Q: Which surface of the target, a DUF1871 domain-containing protein from Pseudonocardia, does this minibinder cover?

Target: MAEHRGGDTTSARATAIRALLNEWDFIGVVPHGVRDEYDCLILELGEHLDRGAGADEVQAYLSAELVTHFGLSGGRTPAGDEFVVGLLALGT

Starting binder: SKRRRPRSVRGMLEDLVEMLAELGLSPEEVYREIVAEIPPEPKFRAYILQTVEDVFARMEAAAQ

Predicted starting complex, target first:
Amino acid sequence: MAEHRGGDTTSARATAIRALLNEWDFIGVVPHGVRDEYDCLILELGEHLDRGAGADEVQAYLSAELVTHFGLSGGRTPAGDEFVVGLLALGT
Amino acid sequence: SKRRRPRSVRGMLEDLVEMLAELGLSPEEVYREIVAEIPPEPKFRAYILQTVEDVFARMEAAAQ
Repeated sequence: MAEHRGGDTTSARATAIRALLNEWDFIGVVPHGVRDEYDCLILELGEHLDRGAGADEVQAYLSAELVTHFGLSGGRTPAGDEFVVGLLALGT
Repeated sequence: SKRRRPRSVRGMLEDLVEMLAELGLSPEEVYREIVAEIPPEPKFRAYILQTVEDVFARMEAAAQ
């Protein structure tokens, strides 16, 4: 099966990224039935994987998005760190 | 053209906070109205409070 680079939000990888984001659920909406709140991050995270970005680069992207898109502090948390570990494992 | 409301939770919360603030509600009153309708899990509750504070600060800055 032909794989799309991280630009396809319906691919198996995009589905895995969405699942990891919903597990993290940093604003707490998933228990209320919202499963697409973080979809805006899927494409760029896939692109990070495509170019082999390391944990620091992914974390910097996430910190910026937490601040600018979600209105959060952007600081590191254990759950966010676990997300990054899981995300990078998809790129192997 | 027809415009759909924002799909993001953040955008919906911001719109709701602005609407209630324009009715004259204080930050505390806005927060209470929002959580009374949708009793949130603790993480989401904190997020709602942060959003109320952010919107009121933005509206206050714009009024200068």

A: Mostly loops. It covers the target's stretch from W24 to E37, which includes hydrophobic I27 and V29, and a neighbouring patch around F70 and L72. The binder reaches these with V9 and R10 on helix 1, E41 in a loop, and K43, F44 and Y47 on helix 3. All structures and outcomes here are computed predictions, not assay measurements. Each mutant is built on and compared with the working design, the best binder so far.

Q: Are the binder mutations E41D and K43T predicted to make the association less stable?

A: Yes, less stable, and the starting binder stays. E41 rests on the target's P31 and hydrogen-bonds through its backbone to H32. K43 lies along target F26, I27 and G28 and bonds to the backbone of W24 and D25. The mutant has no reliable placement, perhaps because threonine lacks lysine's reach.

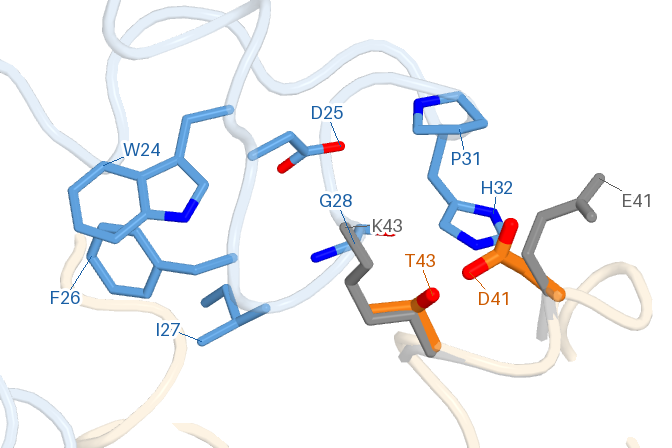
K43T and E41D near target W24 to G28, P31 and H32, with old side chains gray, new ones orange and target residues blue. Each close-up shows one of several predicted models, with close polar atoms joined by dashes; some don't hold up in repeat predictions, and the text doesn't count them.

Q: Are K2P, S8T, P39K and E41V likely to strengthen binding?

A: Yes, likely, and this becomes the working design. V41 keeps the backbone bond to the target's H32 and now rests against both P31 and H32, rings that plausibly suit a nonpolar neighbour. Binder R10 also settles against target F70. Position 2 stays off the target, while 8 and 39 still only graze E37 and H32. No single mutation can take the credit.

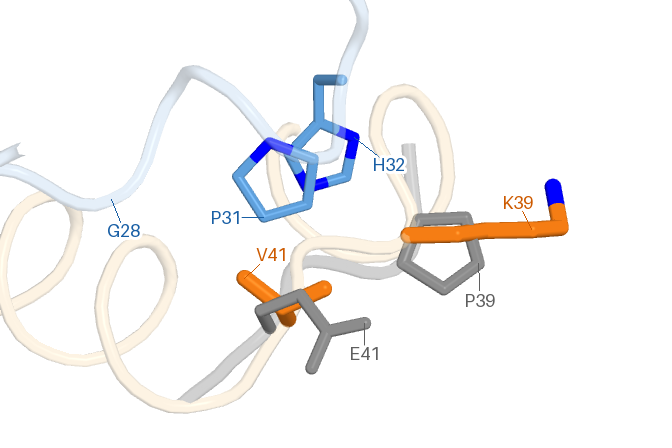
E41V and P39K beside target G28, P31 and H32.

Q: What happens to predicted binding if we go with R4E and R10E?

A: It gets much weaker, with no dependable pose. R4 has no lasting target contact, but R10 leans on the target's F70. Both mutations reverse a positive charge, which may be unwelcome near acidic target residues such as E37.

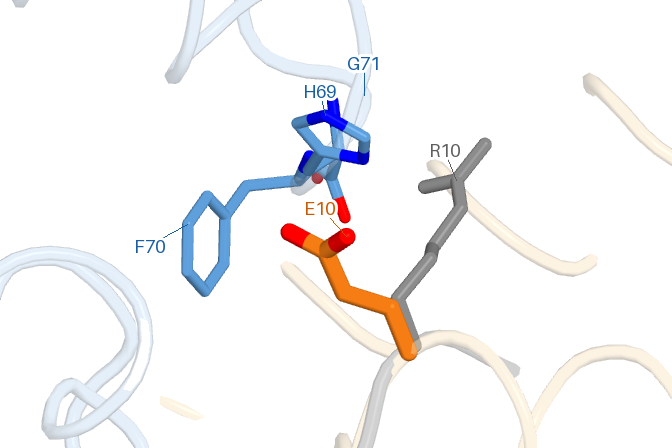
R10E, overlaid on the earlier pose, with target H69, F70 and G71.

Q: What would you expect R4E, V41P, P42E and E60R to do to binding strength, if anything?

A: Probably weaken it greatly, and the mutant's placement is uncertain. Of these binder positions, only 41 steadily touches the target, at P31 and H32. Proline has no backbone NH to donate and restricts the loop's shape, so it could disrupt the bond to H32. Moving a proline from 42 to 41 may also disturb the start of helix 3.

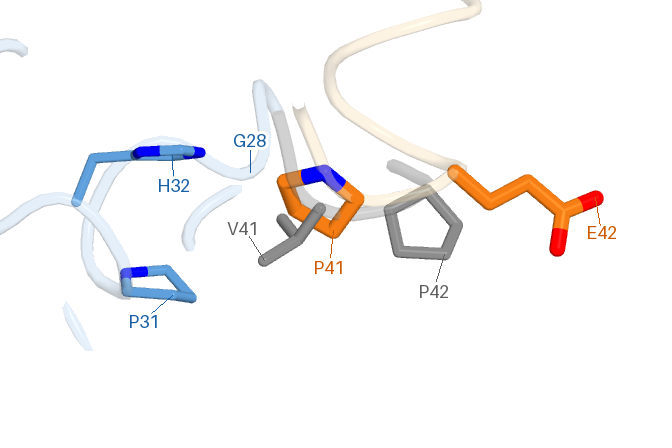
V41P and P42E near target G28, P31 and H32.

Q: Do R4M and K43F weaken predicted binding?

A: Yes, severely, and no clear pose emerges. Lysine at binder position 43 offers a flexible carbon chain to the target's F26, I27 and G28, and a charged tip suited to the backbone oxygens of W24 and D25. Phenylalanine is hydrophobic but cannot make those bonds, a likelier cause than the change at 4, off the interface.

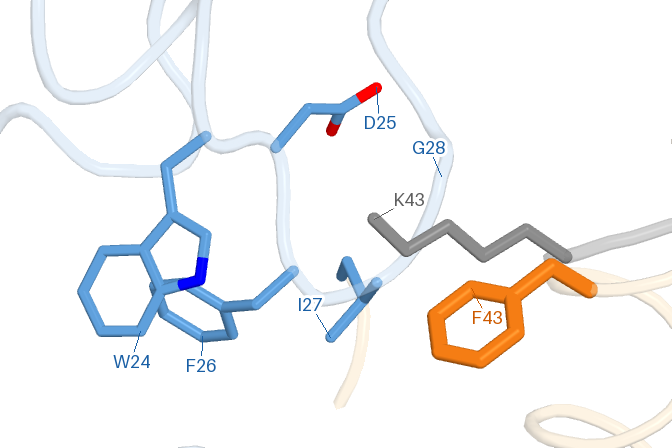
K43F against target W24, D25, F26, I27 and G28.

Q: Rate V9G, I38V, K43L and Y47F: predicted to help, hurt or be neutral?

A: They hurt badly, leaving the pose unresolved. Glycine removes the side chain that meets the target's I27, V29 and E37. Leucine lacks K43's bonding tip, and phenylalanine lacks the Y47 hydroxyl that can bond to target F70's backbone. I38 only brushes H32. Any of these losses could contribute.

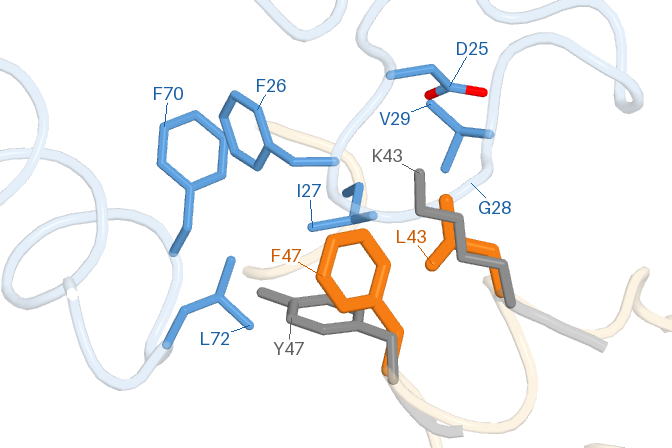
K43L and Y47F, overlaid on the earlier pose, with target D25 to V29, F70 and L72.

Q: Do Y47F and D54E make the modelled association less stable?

A: Yes, far less stable. F47 still sits against the target's I27 and L72, but both the packing and the hydrogen bond with F70 are gone. Binder V9 also loses I27, while E54 grazes G71 just as D54 does. This suggests that tyrosine's hydroxyl helps anchor the ring, though D54E may share the blame.

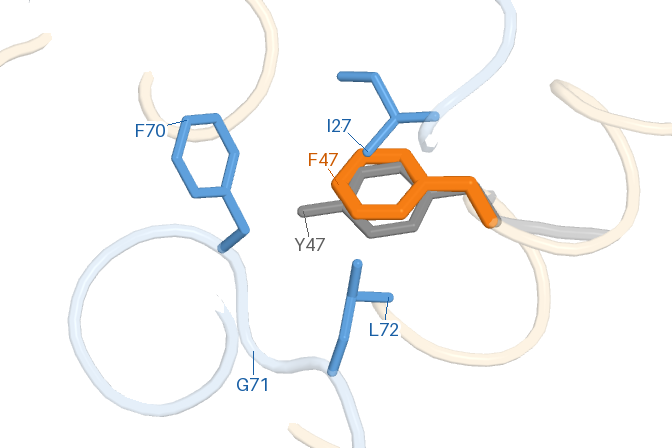
Y47F among target I27, F70, G71 and L72.

Q: Are T8K and F44G likely to strengthen binding?

A: No, they probably weaken it sharply, and the binder finds no trustworthy position. T8 only skims the target's E37, whereas F44 covers G28, V29 and H32. Glycine removes that whole ring and tends to loosen helices, making F44G the stronger suspect.

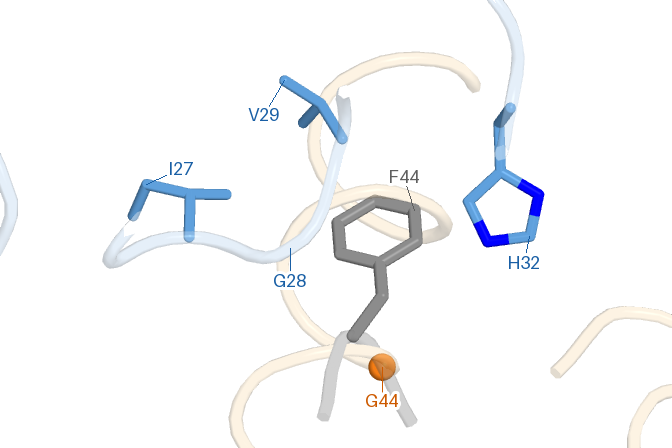
F44G near target I27, G28, V29 and H32.

Q: What happens in the prediction if we go with R4L, T8Y, K39H and Y47L?

A: Binding gets much weaker, and the pose is unreliable. Binder positions 4, 8 and 39 have little or no contact, but Y47 links the target's I27 to F70 and L72. Leucine is shorter and has no hydroxyl, so it plausibly cannot bridge those patches.

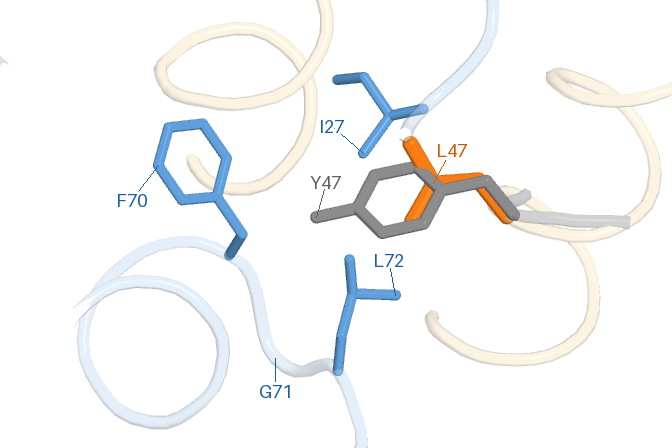
Y47L, overlaid on the earlier pose, with target I27, F70, G71 and L72.

Q: What would you expect from T8S and K39P?

A: Probably much weaker binding, although both restore starting residues. S8 grazes the target's E37 as before. P39 and binder I38 now press on target H32, but V41 loses its backbone bond to that residue. The stiffer loop may be trading a useful hydrogen bond for less useful packing.

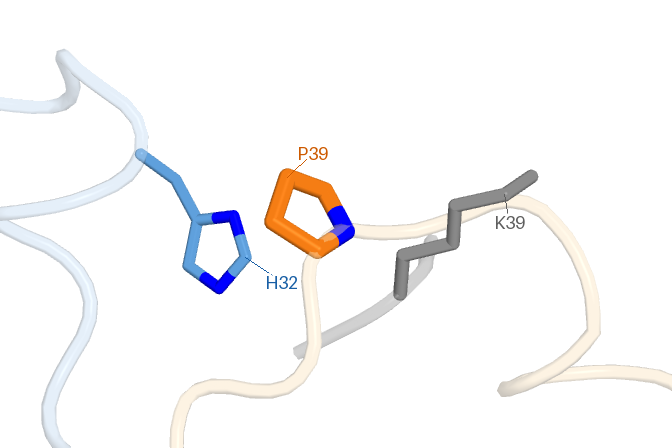
K39P beside target H32.

Q: Do R4G and F44Q weaken modelled binding?

A: Yes, greatly, with no convincing placement. R4 is not a steady contact. Glutamine at 44 suits a helix, but it is polar and flexible, and probably a poor substitute for a flat ring lying on the target's G28, V29 and H32.

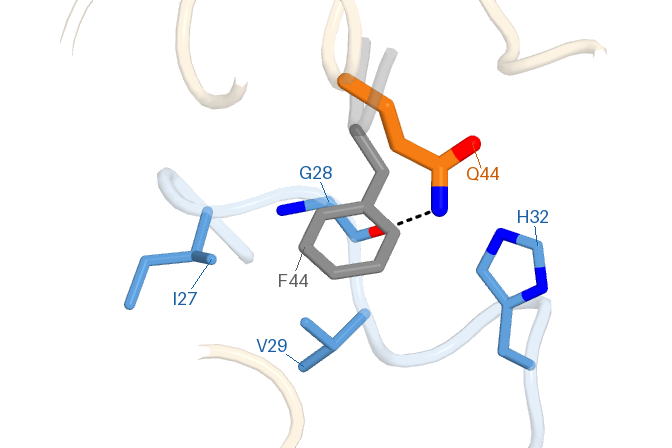
F44Q near target I27, G28, V29 and H32.

Q: How do R4K, T8I, K43H and F44I rate in the prediction: helpful, harmful or neutral?

A: Very harmful, and the pose is again uncertain. Positions 4 and 8 are peripheral, but 43 and 44 together cover the target from W24 to V29. Histidine may fall short of the backbone that lysine reaches, and branched isoleucine lacks phenylalanine's broad face. Their effects cannot be separated here.

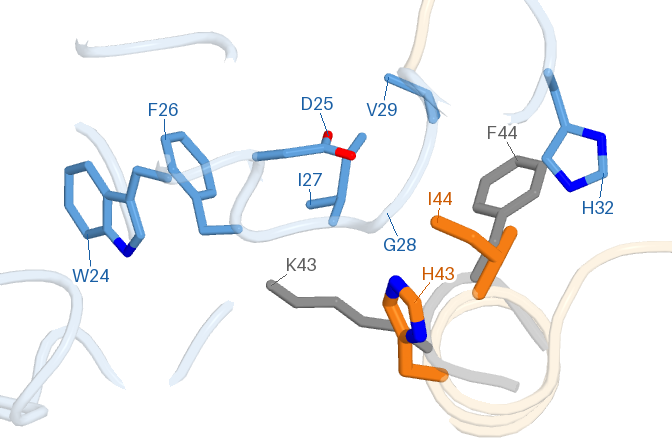
K43H and F44I, overlaid on the earlier pose, with target W24 to V29 and H32.

Q: Are V30A and D54Q predicted to make the association less stable?

A: No, it becomes more stable, and both enter the working design. Where D54 only skims the target's G71, Q54 hydrogen-bonds to its backbone. Glutamine is longer and, unlike aspartate or glutamate, can donate to a backbone oxygen, which may explain the gain. Binder R10 also picks up bonds to target E37 and F70, while V9 loses I27. Position 30, on helix 2, stays off the target but could act indirectly.

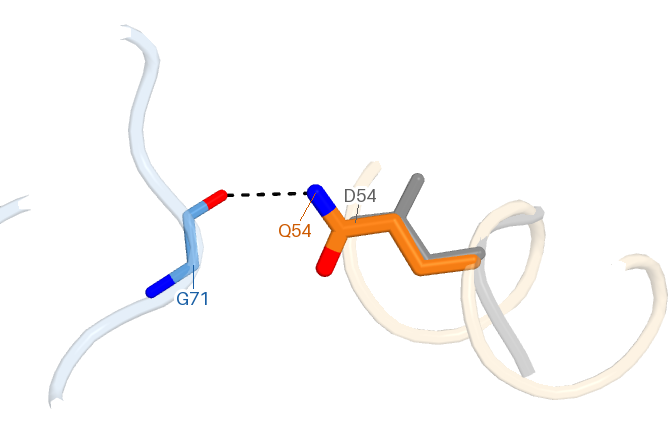
D54Q beside target G71.

Q: Are R3F and Q50L likely to strengthen binding?

A: Yes, likely, so both are carried forward. Q50 hydrogen-bonds to the backbone of the target's G71, whereas L50 only brushes G71 and L72. Position 3 has no steady contact either way. The contacts do not explain the improvement, though leucine does suit a helix and a hydrophobic neighbour like L72.

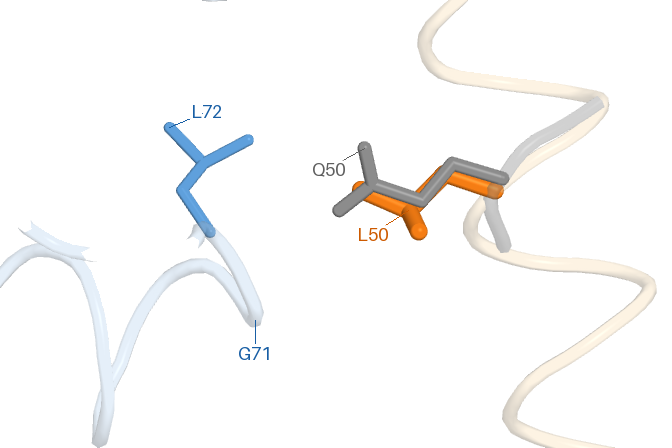
Q50L near target G71 and L72.

Q: What happens to computed binding if we go with F3A and R10T?

A: It improves, and the working design takes both. Position 3 remains off the target. T10 gives up arginine's packing and hydrogen bond with the target's F70, keeps the backbone bond to E37, and adds a side-chain bond to E37. A small hydroxyl seems well suited to that carboxylate, and position 10 evidently need not be positive.

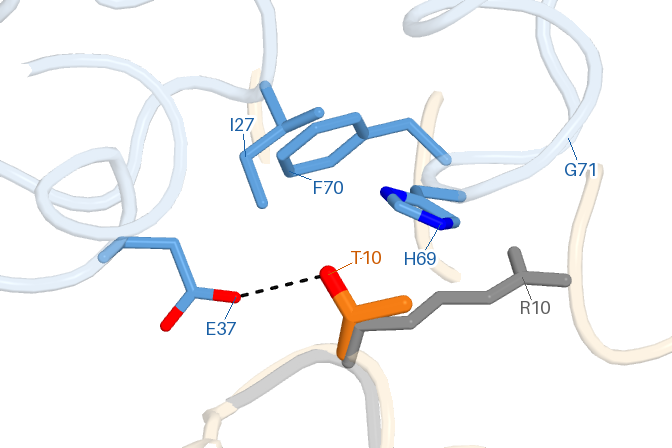
R10T with target I27, E37, H69, F70 and G71.

Q: What would you expect V41F and K43N to do to binding, if anything?

A: Probably weaken it a great deal, with no reliable pose. Phenylalanine may crowd the target's P31 and H32, where valine fits. Asparagine can hydrogen-bond, but it is uncharged and probably too short to run past F26, I27 and G28 to the backbone of W24 and D25.

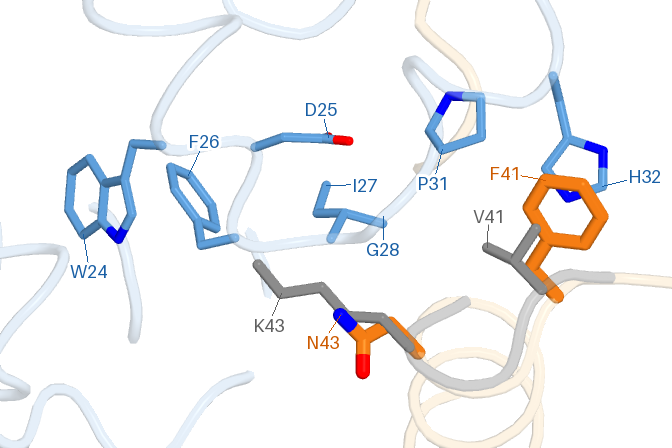
K43N and V41F near target W24 to G28, P31 and H32.

Q: Do R5N and F44I weaken predicted binding?

A: Yes, drastically, and the placement is unclear. In the working design, R5 hydrogen-bonds to the target's H69, which the shorter asparagine may not reach. Isoleucine again replaces the ring over G28, V29 and H32, hinting that hydrophobicity alone is not enough at 44, although R5N could also be responsible.

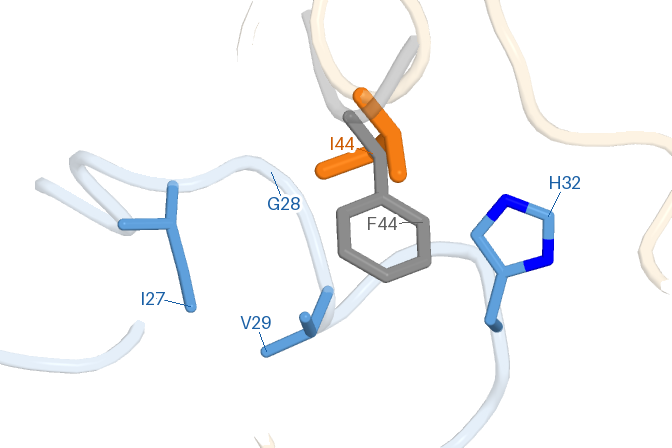
F44I, overlaid on the earlier pose, with target I27, G28, V29 and H32.

Q: Rate V9I and L50V: predicted to help, hurt or be neutral?

A: They hurt, and neither is kept. I9 retains valine's contacts with the target's V29, V34 and E37, including the backbone bond. V50 loses the light touch on target L72, and binder K43 no longer rests on I27. The larger isoleucine may shift the fit, or valine may suit helix 3 less well than leucine.

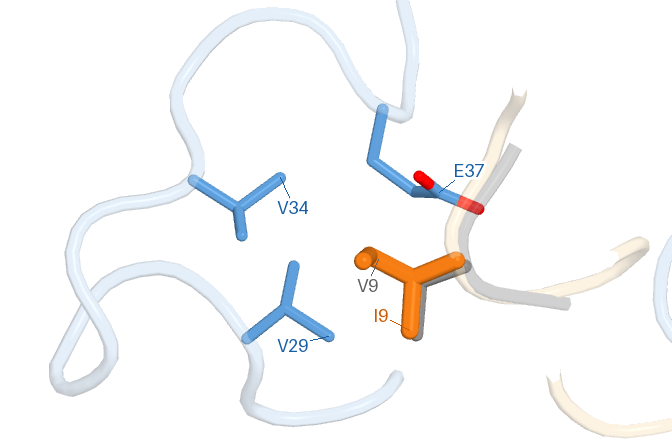
V9I against target V29, V34 and E37.

Q: Which design comes out best overall?

A: The working design carrying K2P, R3A, S8T, R10T, V30A, P39K, E41V, Q50L and D54Q. It is predicted to bind far better than the start, with a confidently modelled interface.

Final binder: SPARRPRTVTGMLEDLVEMLAELGLSPEEAYREIVAEIKPVPKFRAYILLTVEQVFARMEAAAQ

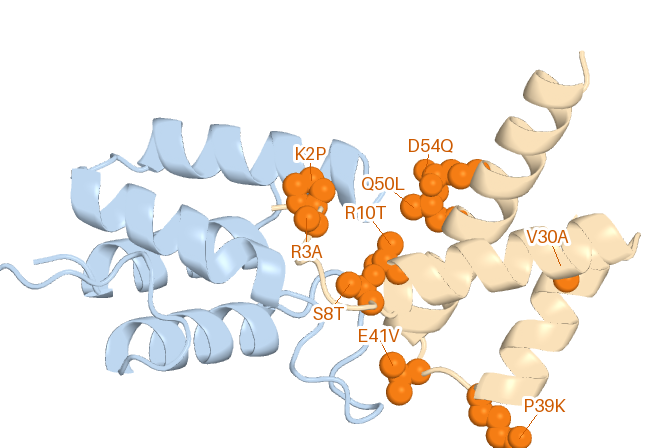
The whole final complex, with the target pale blue, the binder pale orange and side chains that differ from the start as orange spheres.

Q: What does this target want from a binder?

A: The predictions favor a core on helix 3: lysine at 43 reaching the backbone of the target's W24 and D25, phenylalanine at 44 over G28, V29 and H32, and tyrosine at 47 joining I27 to F70 and L72. Around it they favor compact valines at 9 and 41, with backbone bonds to target E37 and H32, and hydrogen-bonding side chains at the edges: R5 for target H69, T10 for E37 and Q54 for G71. Leucine at 50 fits too, for less obvious reasons.

They disfavor replacing 43, 44 or 47, even conservatively, as well as proline at 39 or 41, a bulky ring at 41 and an acid at 10. Every mutant that alters R4 also fares poorly, but each changes a contact residue too. Since mutations always come in groups, these preferences are inferences about predicted binding.